Nanobody design against a Devosia cytochrome c domain

A helical tyrosine, flanked by a phenylalanine, an alanine and acidic side chains, marked the site on the target, a cytochrome c domain-containing protein from Devosia epidermidihirudinis.

Target sequence: MPSFVIASTTAYAEDNLPSASFTAAQAQRGHDQYRRNCLDCHGENLDDGEFGGAPLRGNSFRSKWFDSNADFLFDYMQAAMPPDRPGTLSDATYADILAYVLSRNNVAAGSAELPSNFDALAELMIRQ

Starting nanobody: QVQLQESGGGLVQPGGSLRLSCAASGSTSGIRVSGWYRQDPGKGRELVALIFYHGQTVYAGSVKGRFTISRDNAKNTVYLEMSSLKPEDTAVYYCNANYRESGRSLQIFWGQGTQVTVSS

Co-folded model of the target and the binder:
């Protein structure tokens, strides 16, 4: 019987997984990458973009992605964005962009960077 | 390596239904996301639906309520059930899969595409 399963259960309850956090420096890098890769479709205000992209902030965005594990949105970004070349940015770049988007959705910066690997992201919840 | 094979496309009247299948073969355990995209002539591919490793789904607004994505893990097959079809649903439909093993680069696999034509 695998004892490592018990260790995982004692570390976190599902409702009490740590919240995703990022550093201010990471969000700044994410802003730079957002301008390079995302701006044309989502706009400077992340609110649907003048160019037809879905909103990256506000109620419709949060209803899809908040209160769920961070790897869900990370996987979505890699599967779908940018729409002409999905999955072509580095893991670190997707994580930096995600940090920027979270910073624009009232998630406070902290002392640890948002990780760029799916195993670590699966253990974090996106919350305000 | 993952190989994807679509089937189930065809000609259908408006209001009709089709079921597309995407059979995956090879090393499928690393698939994180599977999905369907469609492409009109002269345009880029458009996301239709995604199904995530843990079963959550995402739909384009234009198909929500009419299309259903699902997965049969025993057959390694992803389905797109399309109902209430409209002429604007006419496109080549592609399945894809985002594949990753821990510590490795993302790989994206695409099927060959299957034509769906909705006309009277």
């Amino acid at each position: 019987m695998p004892s490592f399963v018990i260790a995982s259960t004692t570390a976190y309850a599902e409702d009490n997984l740590p919240s995703a956090s990022f550093t201010a420096a990471q969000a700044q890098r994410g802003h730079d990458q957002y301008r390079r890769n995302c701006l044309d479709c989502h706009g400077e205000n992340l609110d649907d973009g003048e160019f037809g992209g879905a909103p990256l902030r506000g109620n419709s965005f949060r209803s899809k992605w908040f209160d769920s594990n961070a790897d869900f949105l990370f996987d979505y970004m890699q599967a779908a964005m940018p729409p002409d070349r999905p999955g072509t940015l580095s893991d670190a770049t997707y994580a930096d962009i995600l940090a920027y988007v979270l910073s624009r959705n009232n998630v406070a910066a902290g002392s640890a960077e948002l990780p760029s690997n799916f195993d670590a992201l699966a253990e974090l919840m996106i919350r305000q | 390596q993952v190989q994807l094979q679509e089937s189930g496309g065809g000609l259908v009247q408006p209001g009709g239904s089709l079921r597309l299948s995407c059979a995956a073969s090879g090393s499928t355990s690393g698939i994180r996301v599977s999905g369907w995209y469609r492409q009109d002539p002269g345009k880029g591919r458009e996301l239709v639906a995604l199904i995530f490793y843990h079963g959550q789904t995402v739909y384009a607004g234009s198909v929500k309520g009419r299309f259903t994505i699902s997965r049969d893990n025993a057959k390694n097959t992803v389905y797109l059930e399309m109902s209430s079809l409209k002429p604007e649903d006419t496109a080549v439909y592609y399945c894809n899969a985002n594949y990753r093993e821990s510590g490795r680069s993302l790989q994206i696999f695409w099927g060959q595409g299957t034509q769906v034509t909705v006309s009277s």

Every structure and every effect on binding described here was predicted by computation, and none was measured. Residues are numbered sequentially along each chain, without an antibody numbering scheme. Each candidate was made from the current lead, initially the starting nanobody, and compared with it.

Candidate 1. Binder arginine 32 in CDR1 was changed to threonine, and leucine 50 in CDR2 to histidine. Arg32 had formed salt bridges with target Asp71 and Asp75 and touched Phe118, while Leu50 had rested on target Tyr76 and Ala79. Computed binding went down sharply, and no reliable pose emerged. Lost charge pairing or a polar ring on a hydrophobic patch could each have been responsible.

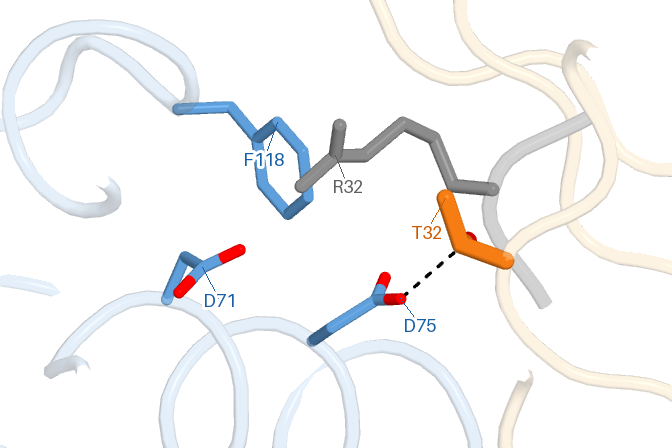
Arginine 32 to threonine near target Asp71, Asp75 and Phe118, with the old side chain gray, the new one orange and target residues blue. Throughout, dashed lines are the polar contacts of just the one model drawn; some don't hold up in repeat predictions, and the text doesn't count them.

Candidate 2. Asparagine 98 in CDR3 was changed to valine. Asn98 had hydrogen-bonded to the backbone of target Gln78 and lain against Ala79. The modelled interaction got weaker, and the nanobody's placement became uncertain. A valine side chain cannot make that hydrogen bond, which probably mattered.

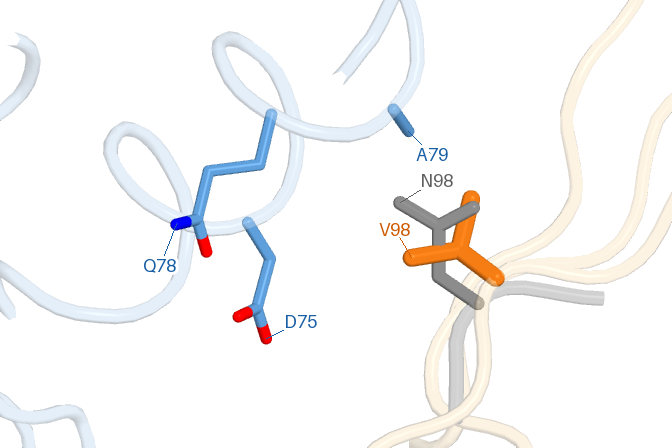
Asparagine 98 to valine, with target Asp75, Gln78 and Ala79.

Candidate 3. The changes were leucine 50 to tryptophan and, in CDR3, leucine 106 to asparagine. Leu50 had touched target Tyr76 and Ala79, and Leu106 target Gln78. A predicted loss followed, with no dependable structure. Tryptophan may have been too bulky or asparagine too polar, but their effects were not separated.

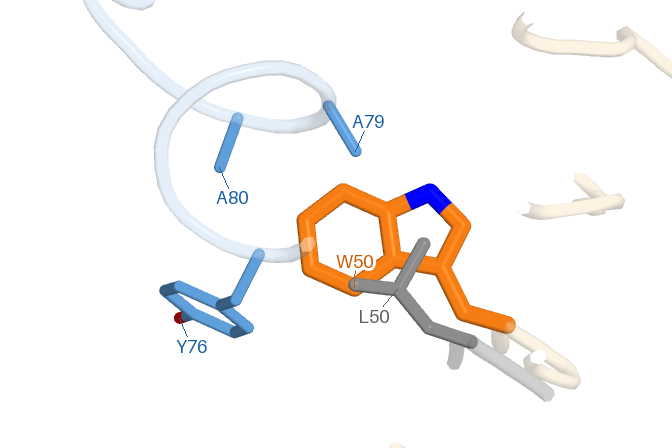
Leucine 50 to tryptophan, with target Tyr76, Ala79 and Ala80.

Candidate 4. Arginine 32, the partner of target Asp71 and Asp75, was changed to lysine. The predicted loss was large, and the complex could not be modelled with confidence. Positive charge alone seemed insufficient, perhaps because arginine's broad guanidinium group can span neighbouring carboxylates better than lysine's amine.

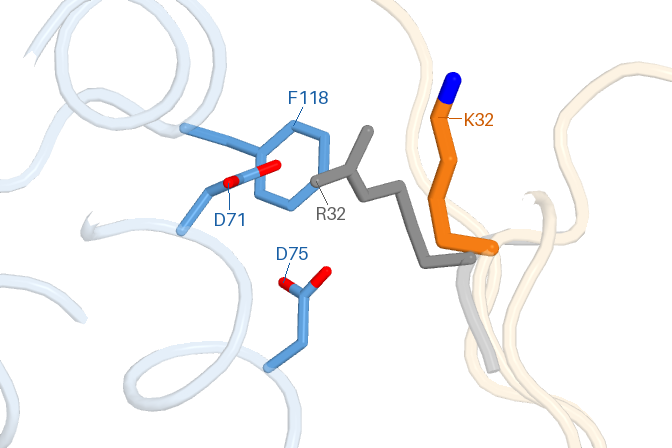
Arginine 32 to lysine, with target Asp71, Asp75 and Phe118.

Candidate 5. In CDR3, serine 102 was changed to asparagine and isoleucine 108 to valine. Ser102 had touched target Phe118 and hydrogen-bonded to Asp119, while Ile108 had sat against target Gly87. Computed binding went down, leaving no trustworthy pose. Disruption of the bond to Asp119 was one possible cause.

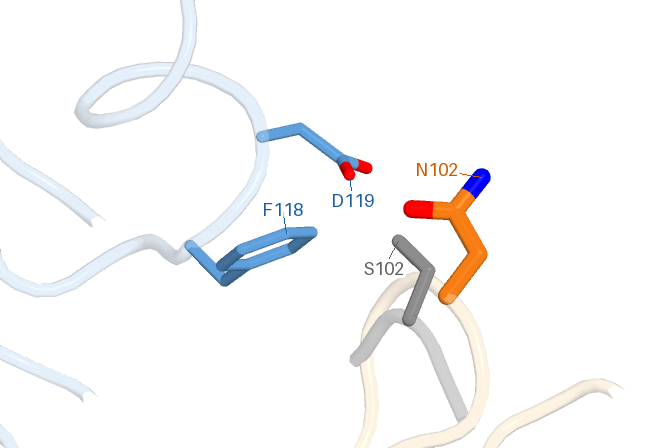
Serine 102 to asparagine, with target Phe118 and Asp119.

Candidate 6. Arginine 100 in CDR3 was changed to asparagine. Arg100 had made a hydrogen bond to target Gln78, a salt bridge with Asp91 and contact with Phe118. The modelled interaction got much stronger, and this became the current lead. Asn100 kept only the Phe118 contact, but the backbone of binder Leu106 gained a hydrogen bond to target Asp91. Removing the long side chain may have let the loop settle against the target.

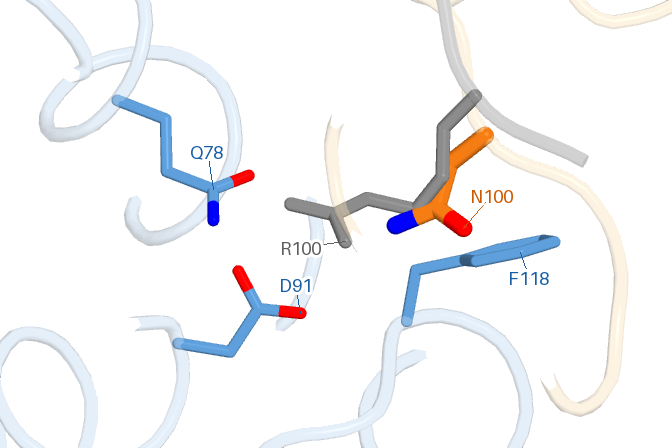
Arginine 100 to asparagine, with target Gln78, Asp91 and Phe118.

Candidate 7. Glutamate 101 in CDR3, which only grazed target Phe118, was changed to histidine. The result was a predicted loss. His101 made the same marginal contact, so the contacts did not explain it.

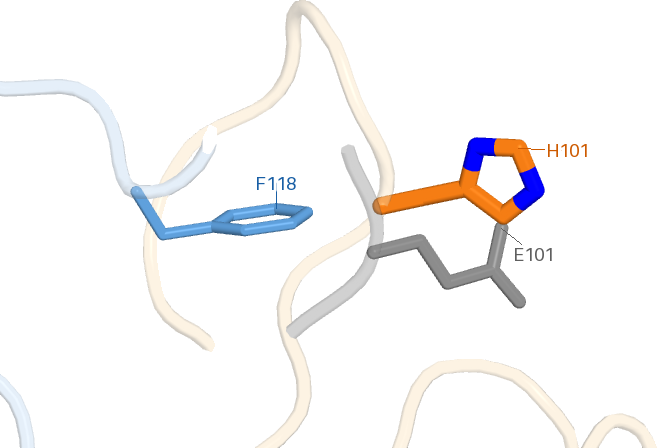
Glutamate 101 to histidine, with target Phe118.

Candidate 8. Valine 58 in CDR2 was changed to glutamate, and isoleucine 108 to valine. They had touched target Tyr76 and Gly87, respectively. Computed binding went up, and both changes were carried forward. Glu58 stayed against Tyr76 and added a salt bridge with target Lys64, Val108 still met Gly87, and framework Trp110 reached target Pro86. The new charge pair was a plausible contributor, although neither change was tested alone.

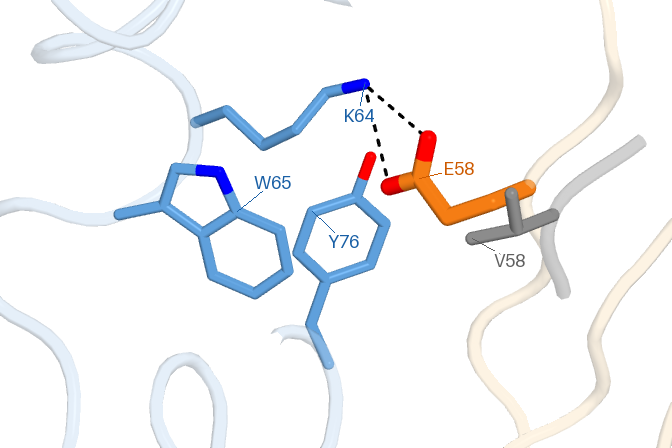
Valine 58 to glutamate, with target Lys64, Trp65 and Tyr76.

Candidate 9. Leucine 106 was changed to arginine. Leu106 had lain against target Gln78 and Gly87, with its backbone bonded to Asp91. The modelled interaction got much weaker. Arg106 formed a salt bridge with Asp91, touched target Gln78 and Tyr94, and hydrogen-bonded to the backbones of Gly87 and Leu89, while binder Tyr53 met target Phe72. However, binder Asn98 lost its bond to Gln78, and Val108 left Gly87. Arginine apparently made its contacts at its neighbours' expense.

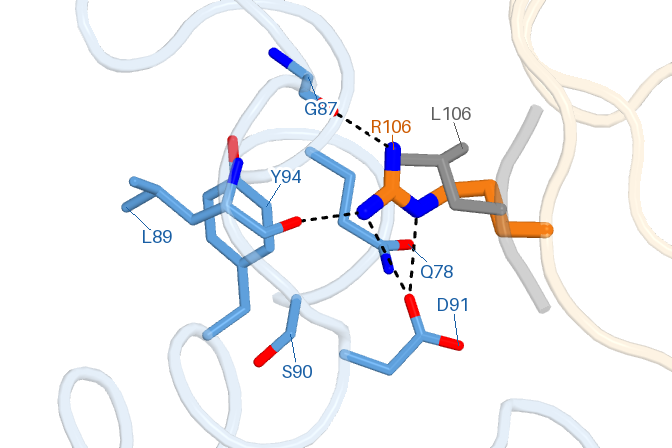
Leucine 106 to arginine, with target Gln78, Gly87, Leu89, Asp91 and Tyr94.

Candidate 10. Phenylalanine 52 in CDR2, then resting on target Asp75 and Tyr76, was changed to leucine. A predicted gain made this the current lead. Leu52 contacted target Trp65 and Phe72 instead, suggesting that a smaller, branched hydrophobic side chain fitted these aromatic residues better.

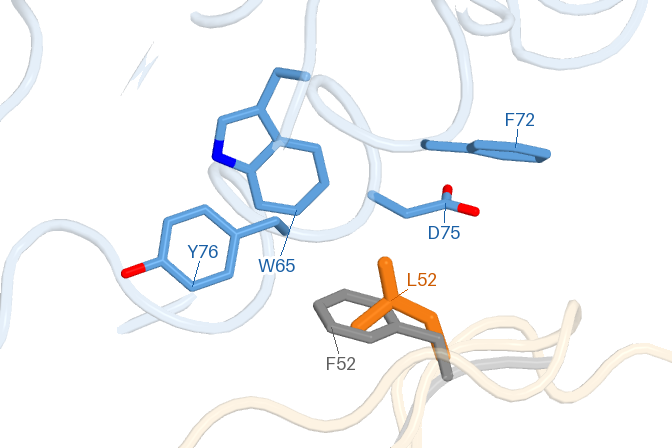
Phenylalanine 52 to leucine, with target Trp65, Phe72, Asp75 and Tyr76.

Candidate 11. Arginine 32 was changed to leucine, and leucine 106 to isoleucine. Arg32 had paired with target Asp71 and Asp75, and Leu106 had met target Gln78, Gly87 and Asp91. Computed binding went down steeply, and the pose was unreliable. Leucine cannot form salt bridges, a likely cause, though isoleucine may have contributed.

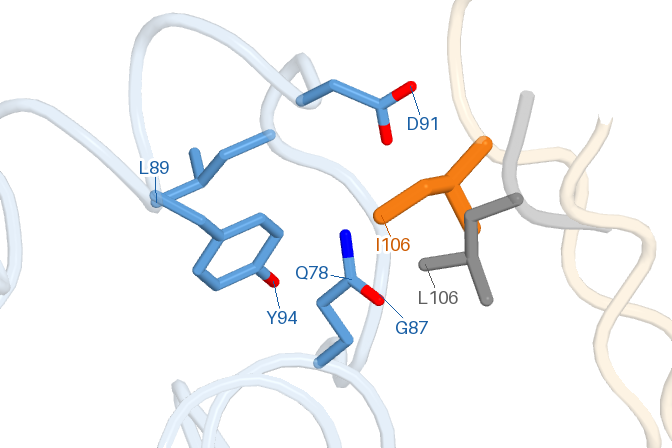
Leucine 106 to isoleucine, with target Gln78, Gly87, Leu89, Asp91 and Tyr94.

Candidate 12. Arginine 32, still engaging target Asp71, Asp75 and Phe118, was changed to serine. There was a large predicted loss and no convincing placement. Serine presumably lacked both the reach and the charge for this acidic patch.

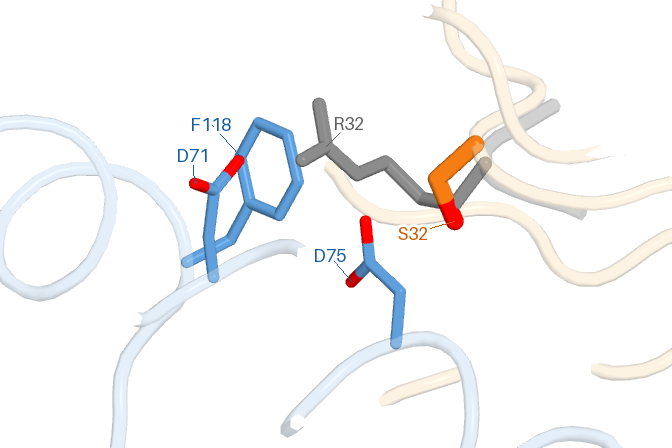
Arginine 32 to serine, with target Asp71, Asp75 and Phe118.

Candidate 13. Serine 105 in CDR3, in faint contact with target Asp91, was changed to threonine. Computed binding was essentially unchanged, and the change was not kept. Thr105 hydrogen-bonded to Asp91, but that bond may merely have replaced one to water.

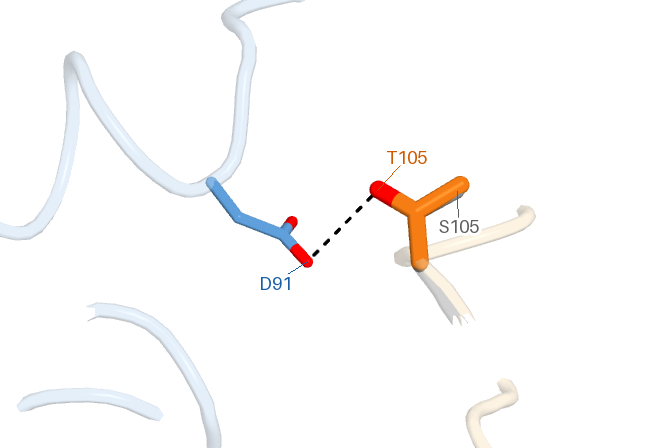
Serine 105 to threonine, with target Asp91.

Candidate 14. Leucine 52, which sat against target Trp65 and Phe72, was changed to asparagine. The modelled interaction got far weaker. Asn52 had no lasting target contact, and binder Gln56 lost touch with Trp65. Since asparagine is close to leucine in size, its polarity was the likely problem.

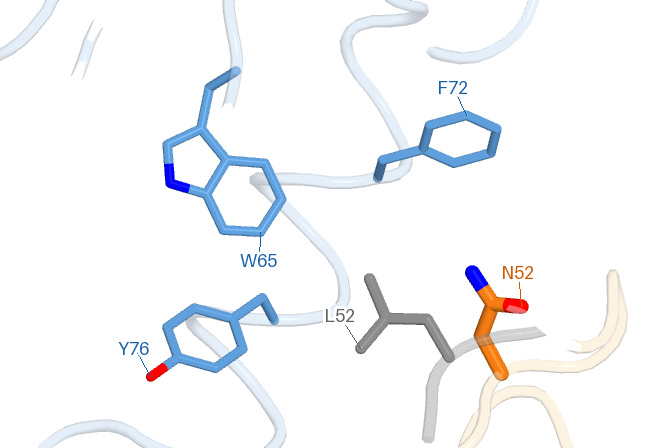
Leucine 52 to asparagine, with target Trp65, Phe72 and Tyr76.

Candidate 15. Tyrosine 59 in CDR2, which had no consistent target contact, was changed to leucine. Computed binding stayed about level, and the current lead was retained. Leu59 also made no stable contact, so the position probably contributed little.

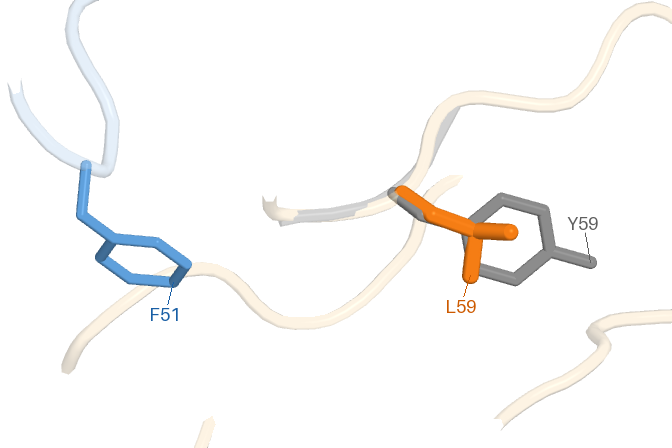
Tyrosine 59 to leucine, with target Phe51.

Candidate 16. Leucine 50 was changed to methionine, and leucine 106 to glycine. Leu50 had covered target Tyr76 and Ala79, while Leu106 had engaged target Gln78, Gly87 and Asp91. A large predicted loss resulted. Met50 kept leucine's contacts and reached target Ala80, which framework Leu47 no longer touched. Gly106 only brushed Asp91. Lost packing and a looser CDR3 were plausible causes, but methionine could not be excluded.

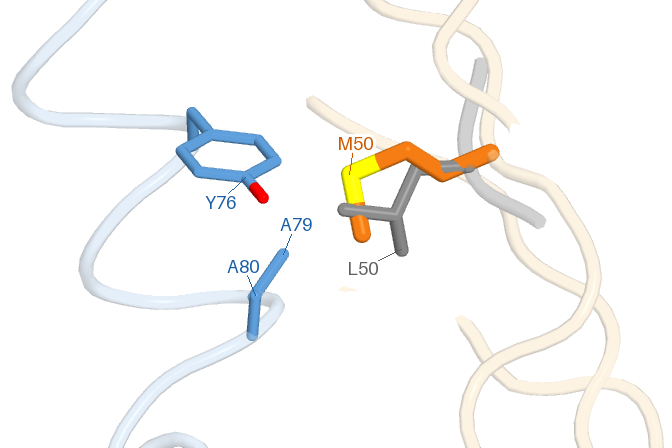
Leucine 50 to methionine, with target Tyr76, Ala79 and Ala80.

The best design overall was candidate 10, carrying phenylalanine 52 to leucine, valine 58 to glutamate, arginine 100 to asparagine and isoleucine 108 to valine. It showed a large predicted gain over the start and a confidently modelled interface.

Final nanobody: QVQLQESGGGLVQPGGSLRLSCAASGSTSGIRVSGWYRQDPGKGRELVALILYHGQTEYAGSVKGRFTISRDNAKNTVYLEMSSLKPEDTAVYYCNANYNESGRSLQVFWGQGTQVTVSS

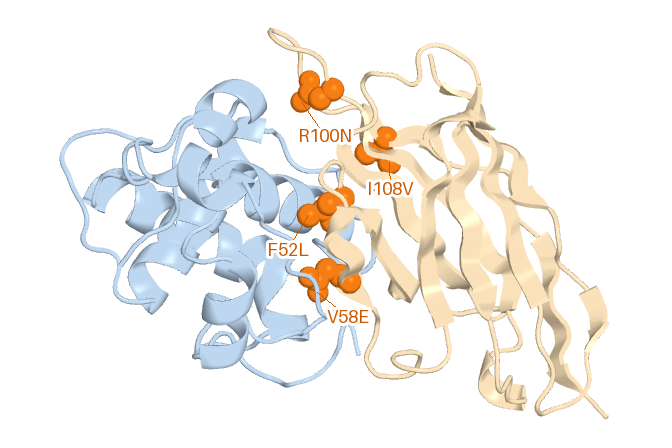
The final complex, with the target pale blue, the binder pale orange and side chains that differ from the start as orange spheres.

Against this target, the predictions favored arginine at binder position 32, facing target Asp71 and Asp75. They preferred leucine at 52, against target Trp65 and Phe72, to phenylalanine and especially to asparagine. In CDR3 they favored asparagine at 98, bonded to the target backbone, and asparagine over arginine at 100. Glutamate at 58, opposite target Lys64, was favored together with valine at 108. Leucine remained the preferred residue at 50, on target Tyr76 and Ala79, and at 106, on Gln78 and Gly87, although most of that evidence came from paired changes. The predictions argued against replacing Arg32, even with lysine, against making position 52 polar, and against placing arginine at 100 or 106 for the sake of a salt bridge to target Asp91.